# Side-chain swaps in a minibinder against CheD

The target is the probable chemoreceptor glutamine deamidase CheD from Pseudomonadota.

Target sequence: MSIQRDVQVRMCEIAVSSAEEAKILRATLGSCVGIGLLWRSRGTYGLAHCLLPEPTGGTRATGAPQAGNGAKYVIEALPKLLAMMRADEAREGDIEAVLAGGANMMHHRTTIHEPIGELNVRIARQMLADARLKLVHVDVGGECGRQLTIDCEQQHYAVRHFSRSLEPRSPATRSQSPSQLAG

Starting binder sequence: EDFDEYIEFMEEQMENFKDFADKEEKKIFEKIEKILKKLKKSGGPDDPEGKELLQLLFQPLDEVIYKIAKREYGGLPEFIERKRRRRRRR

All structures are computer models, and the effects on binding are predicted from them rather than measured.

## 1. Y6L/D46Y

The binder swaps Y6L/D46Y are predicted to improve binding greatly, and this variant becomes the template for further swaps. In helix 1, Y6 lies against target L166 and hydrogen-bonds to E167, whereas L6 meets target R164. The binder shifts, bringing its F58 onto target R164 and its K51 onto target L166. Loop position 46 makes no lasting contact either way, so the smaller leucine is the likelier cause, although its effect is not isolated.

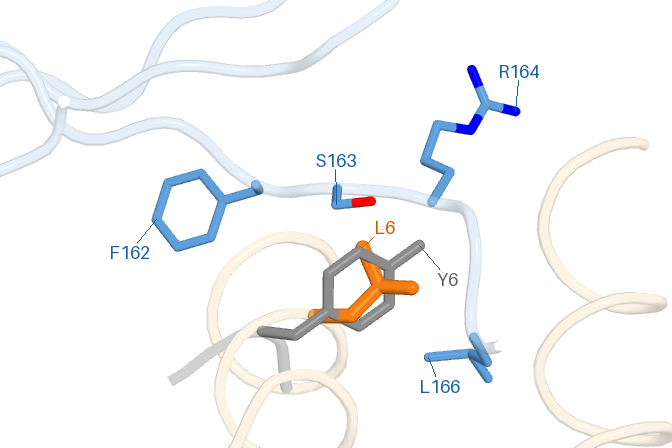
Y6L near target F162, S163, R164 and L166, with the old binder overlaid on the new pose (old side chain gray, new orange, target residues blue). Throughout, dashed lines are the polar contacts of just the one model drawn; some don't hold up in repeat predictions, and the text doesn't count them.

## 2. F9W/I80E

F9W/I80E leaves predicted affinity essentially unchanged, and the template stands. Binder F9 rests against target T28, M105, G145 and F162. Tryptophan keeps these partners and hydrogen-bonds to the backbone of target L29 and R146, but binder N16 loses its bond to target T28, perhaps offsetting the additions. Position 80 has no steady partner.

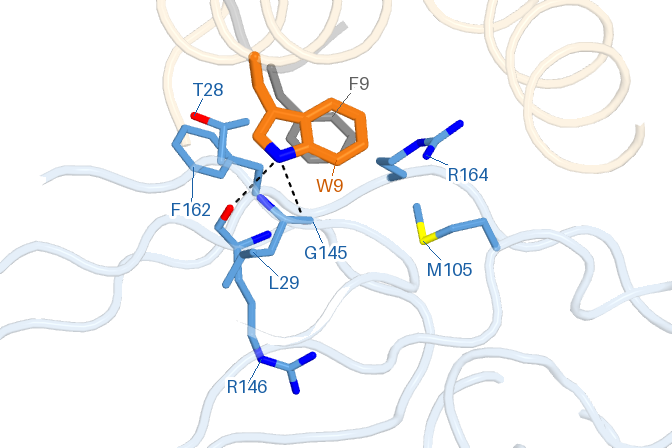
F9W among target T28, L29, M105, G145, R146, F162 and R164.

## 3. N16I/E72Y

N16I/E72Y brings a large predicted loss and is discarded. In the template, N16 hydrogen-bonds to the backbone of target M11 and T28, and E72 in helix 3 forms a salt bridge with target K72. The variant cannot be placed reliably. Isoleucine lacks the amide and tyrosine the charge, so either swap could be responsible.

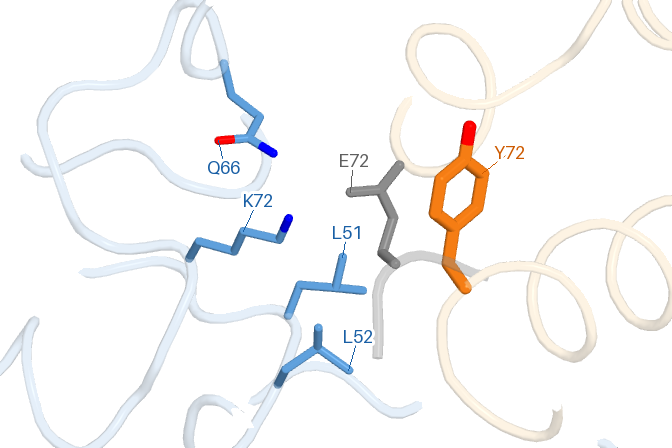
E72Y overlaid on the template pose, near target L51, L52, Q66 and K72.

## 4. L6Y/D62E

Predicted affinity falls with L6Y/D62E, so the template is kept. The restored tyrosine contacts target F162 instead of R164 as the binder moves. In helix 3, the longer E62 retains target M105 but loses M106 and the salt bridge to R164. Both swaps give up contact with that arginine, which may explain the decline.

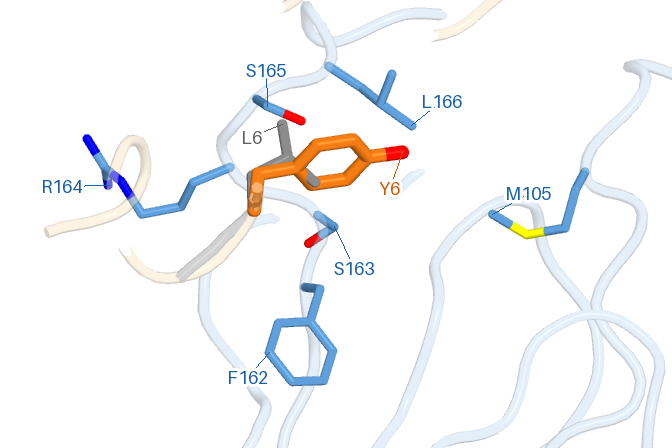
L6Y beside target M105, F162, S163, R164, S165 and L166.

## 5. Y73N/G74S

Y73N/G74S has little predicted effect and is not adopted. At the end of helix 3, Y73 lies against target L52, P53 and T56. Asparagine keeps the L52 contact and the hydrogen bond from its own backbone to T56, while binder S74 only grazes the target. The ring appears dispensable here, though new contacts from binder Y66 in the shifted pose may compensate.

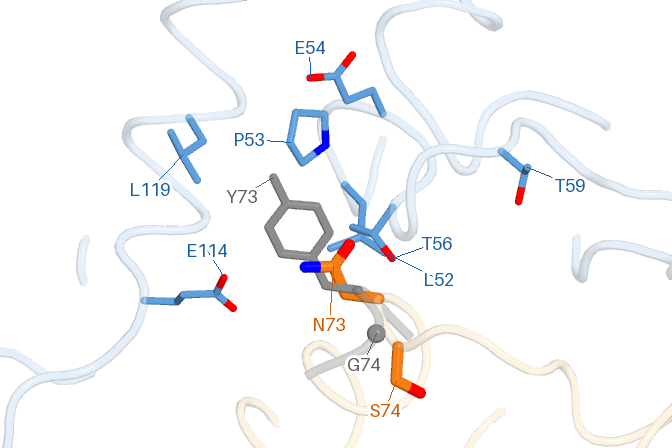
Y73N/G74S near target L52, P53, E54, T56 and T59.

## 6. L54R/Y73F

L54R/Y73F is predicted to impair binding severely and is rejected. L54R puts a long, charged side chain where helix 3 brushes the hydrophobic target L166. Y73F removes a hydroxyl near target L52, P53 and T56. No dependable pose emerges, so the contacts cannot show which swap matters.

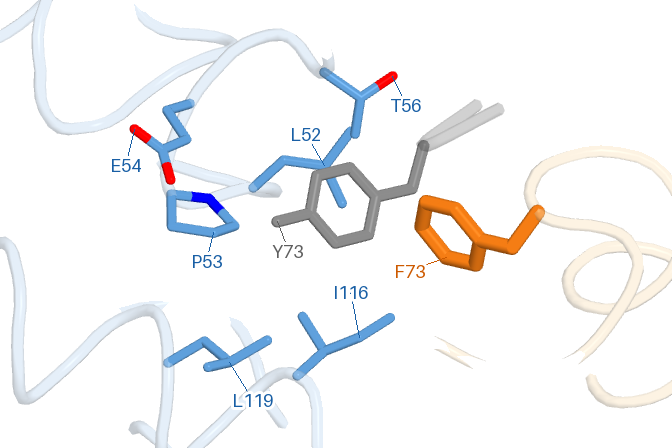
Y73F overlaid on the template pose, near target L52, P53, T56, I116 and L119.

## 7. Q59N/Y73F

With Q59N/Y73F, predicted affinity falls sharply, and the template is unchanged. Binder position 59 makes only glancing contact before and after. F73 keeps target L52 and P53 and gains I116 and L119, but loses its backbone hydrogen bond to T56. Binder L6 also leaves target R164. Two large losses now share Y73F, suggesting that a wholly nonpolar ring settles unfavorably here, although neither variant tests it alone.

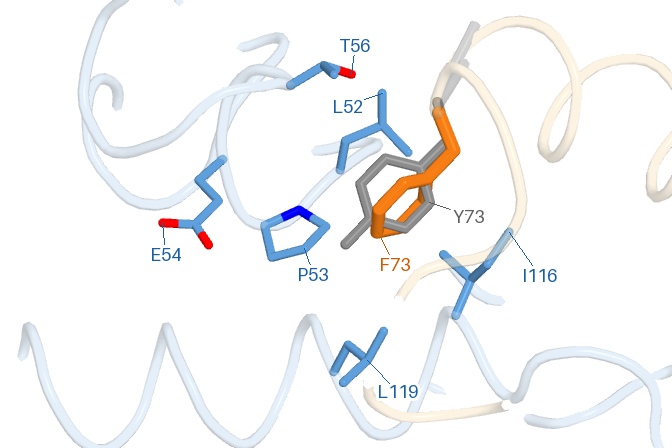
Y73F among target L52, P53, E54, T56, I116 and L119.

## 8. N16P/K83E

N16P/K83E gives a large predicted loss and is set aside. The variant has no reliable placement. In the template, K83 in helix 4 lacks a steady partner, which points toward N16P. Proline removes the amide that bonds to target M11 and T28 and probably distorts helix 1 as well.

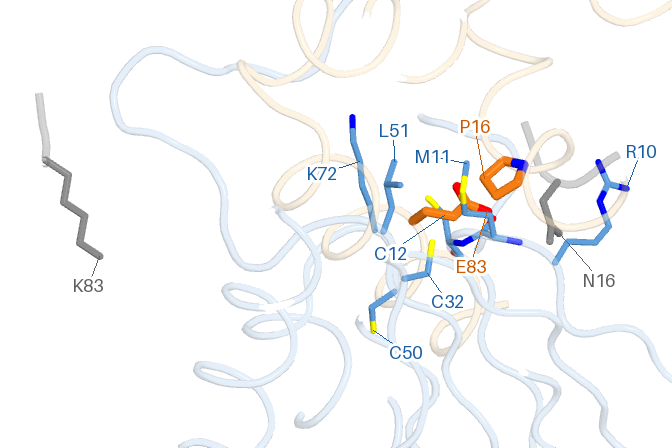
N16P/K83E overlaid on the template pose, with target R10, M11, C12, L51 and K72.

## 9. E5D/F17Y

Predicted binding holds steady with E5D/F17Y, and neither swap is retained. In helix 1, D5 stays against target F162 and adds a salt bridge to R160. Y17 contacts target M11 and L51 just as phenylalanine does. The extra charge pair brings no evident benefit, perhaps because water competes for both partners.

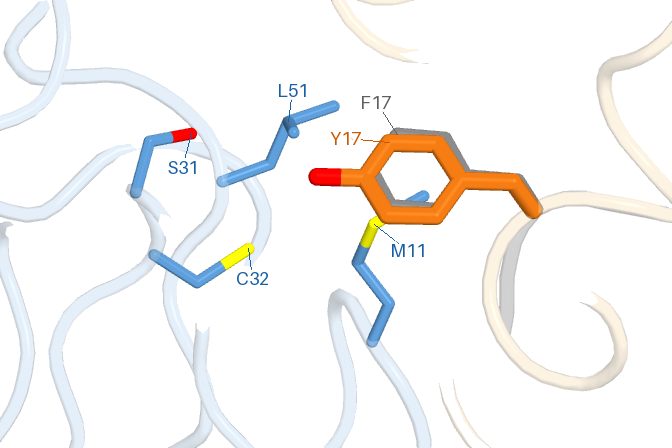
F17Y beside target M11, S31, C32 and L51.

## 10. D62A/L76E

D62A/L76E yields a predicted gain and becomes the new template. A62 gives up the salt bridge to target R164 but stays against M105 and M106, while loop residue 76 loses its contact with target I116. The binder repositions, bringing its L54 onto target L166 and its F58 onto target M105. A small, helix-favoring alanine plausibly suits the methionines better than a carboxylate, but L76E may also contribute.

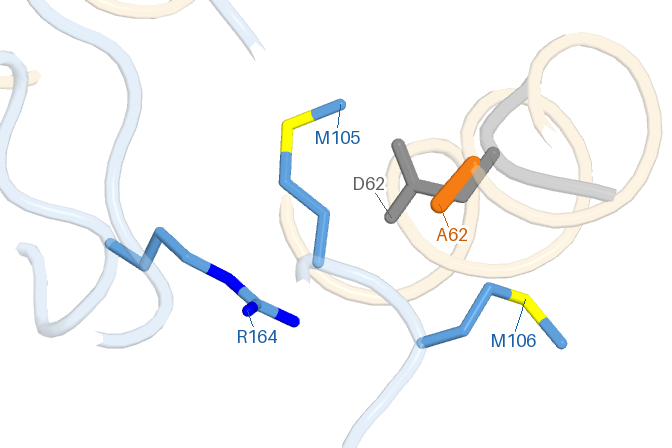
D62A beside target M105, M106 and R164.

## 11. Q55E/R85E

Q55E/R85E makes no appreciable difference to predicted affinity, so the template stays. In helix 3, Q55 hydrogen-bonds to the backbone of target S165, whereas E55 bonds to that of L166. Both lie against L166, suggesting an even trade. Binder position 85 has no stable contact with either charge.

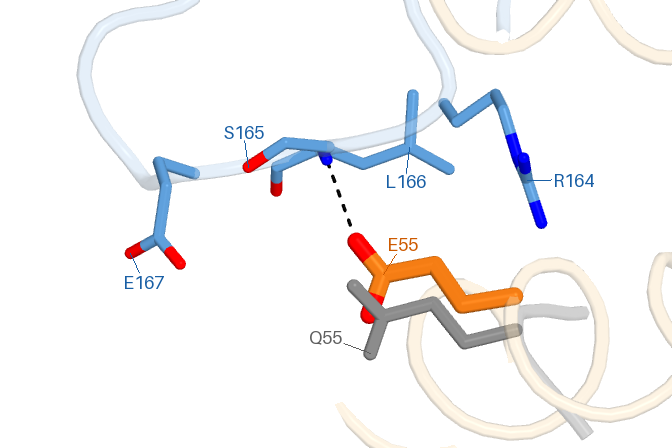
Q55E near target R164, S165, L166 and E167.

## 12. E8D/E15D

E8D/E15D is predicted to be neutral and is not carried forward. Shortening these helix 1 acids breaks the salt bridge from position 8 to target R160 but preserves the one from position 15 to target R10. Binder E12 gains a bridge to target R26, while binder N16 loses its bond to target T28. The charge pairs along this helix seem able to rearrange at little cost.

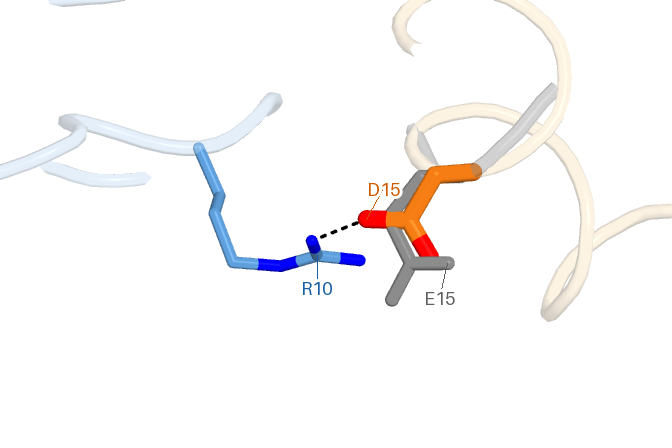
E15D beside target R10.

## 13. Q13M/F17Y

Predicted affinity stays level with Q13M/F17Y, leaving the template in place. In helix 1, Q13 skims target T28, L29, G30 and M105, whereas methionine settles against G30. Y17 again preserves contact with target M11 and L51, so its hydroxyl appears tolerated.

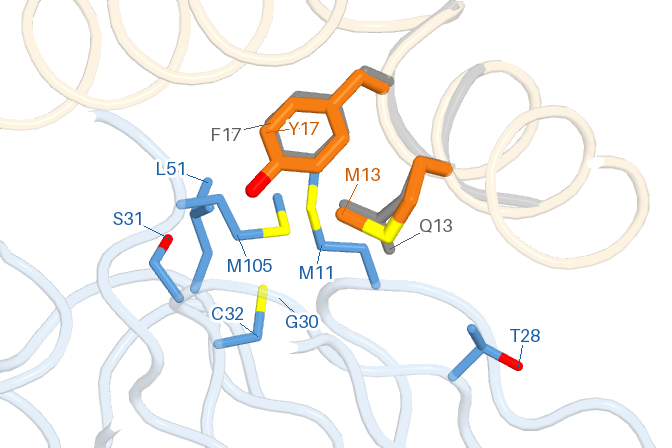
Q13M/F17Y among target M11, T28, G30, L51 and M105.

## 14. F17L/K70N

F17L/K70N is predicted to impair binding strongly and is dropped. L17 keeps target M11 but no longer reaches L51. The pose changes, and binder N16 loses its hydrogen bond to target M11. Position 70 in helix 3 makes only marginal contact in either form, so loss of the aromatic ring is the more plausible cause.

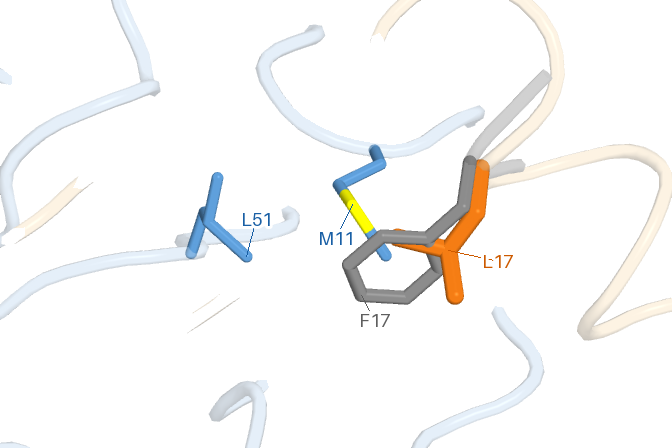
F17L beside target M11 and L51.

## 15. Q13M/R89Q

Q13M/R89Q produces no clear predicted change, and the template is retained. M13 again rests on target G30, this time with a shift in pose, while binder position 89 forms no persistent contact. Closer contact with G30 seems to add little.

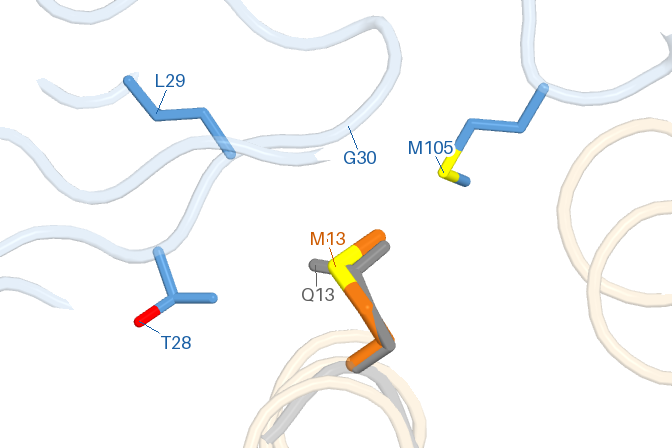
Q13M near target T28, L29, G30 and M105.

## Final design and what the target favors

The best design is variant 10, which carries Y6L/D46Y/D62A/L76E. Its predicted binding is much stronger than that of the starting binder, and its interface is modelled with confidence.

Final binder sequence: EDFDELIEFMEEQMENFKDFADKEEKKIFEKIEKILKKLKKSGGPYDPEGKELLQLLFQPLAEVIYKIAKREYGGEPEFIERKRRRRRRR

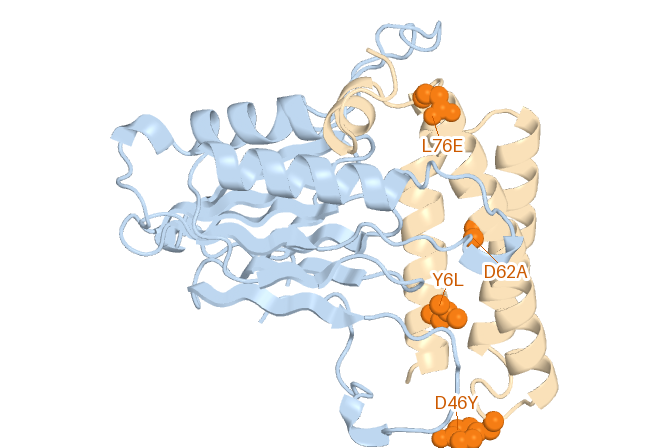
The final complex, with the target pale blue, the binder pale orange and the Y6L/D46Y/D62A/L76E side chains as orange spheres.

On binder helix 1, the predictions favor leucine at position 6 against target R164 and L166, and an aromatic residue at 9 against target T28, M105 and F162. They also favor asparagine at 16, bonding to the target backbone, and phenylalanine or tyrosine at 17, spanning target M11 and L51.

On helix 3, they favor hydrophobic residues at 54 and 58 facing target L166 and M105, alanine at 62 beside target M105 and M106, and an acid at 72 opposite target K72. Position 73 accepts tyrosine or asparagine, both of which keep the backbone bond to target T56.

The predictions disfavor variants with isoleucine or proline at 16, leucine at 17 or phenylalanine at 73. L6Y, L54R, D62E and E72Y also accompany losses, and extra salt bridges along helix 1 offer little. Because every variant pairs two swaps, these single-position preferences remain inferences.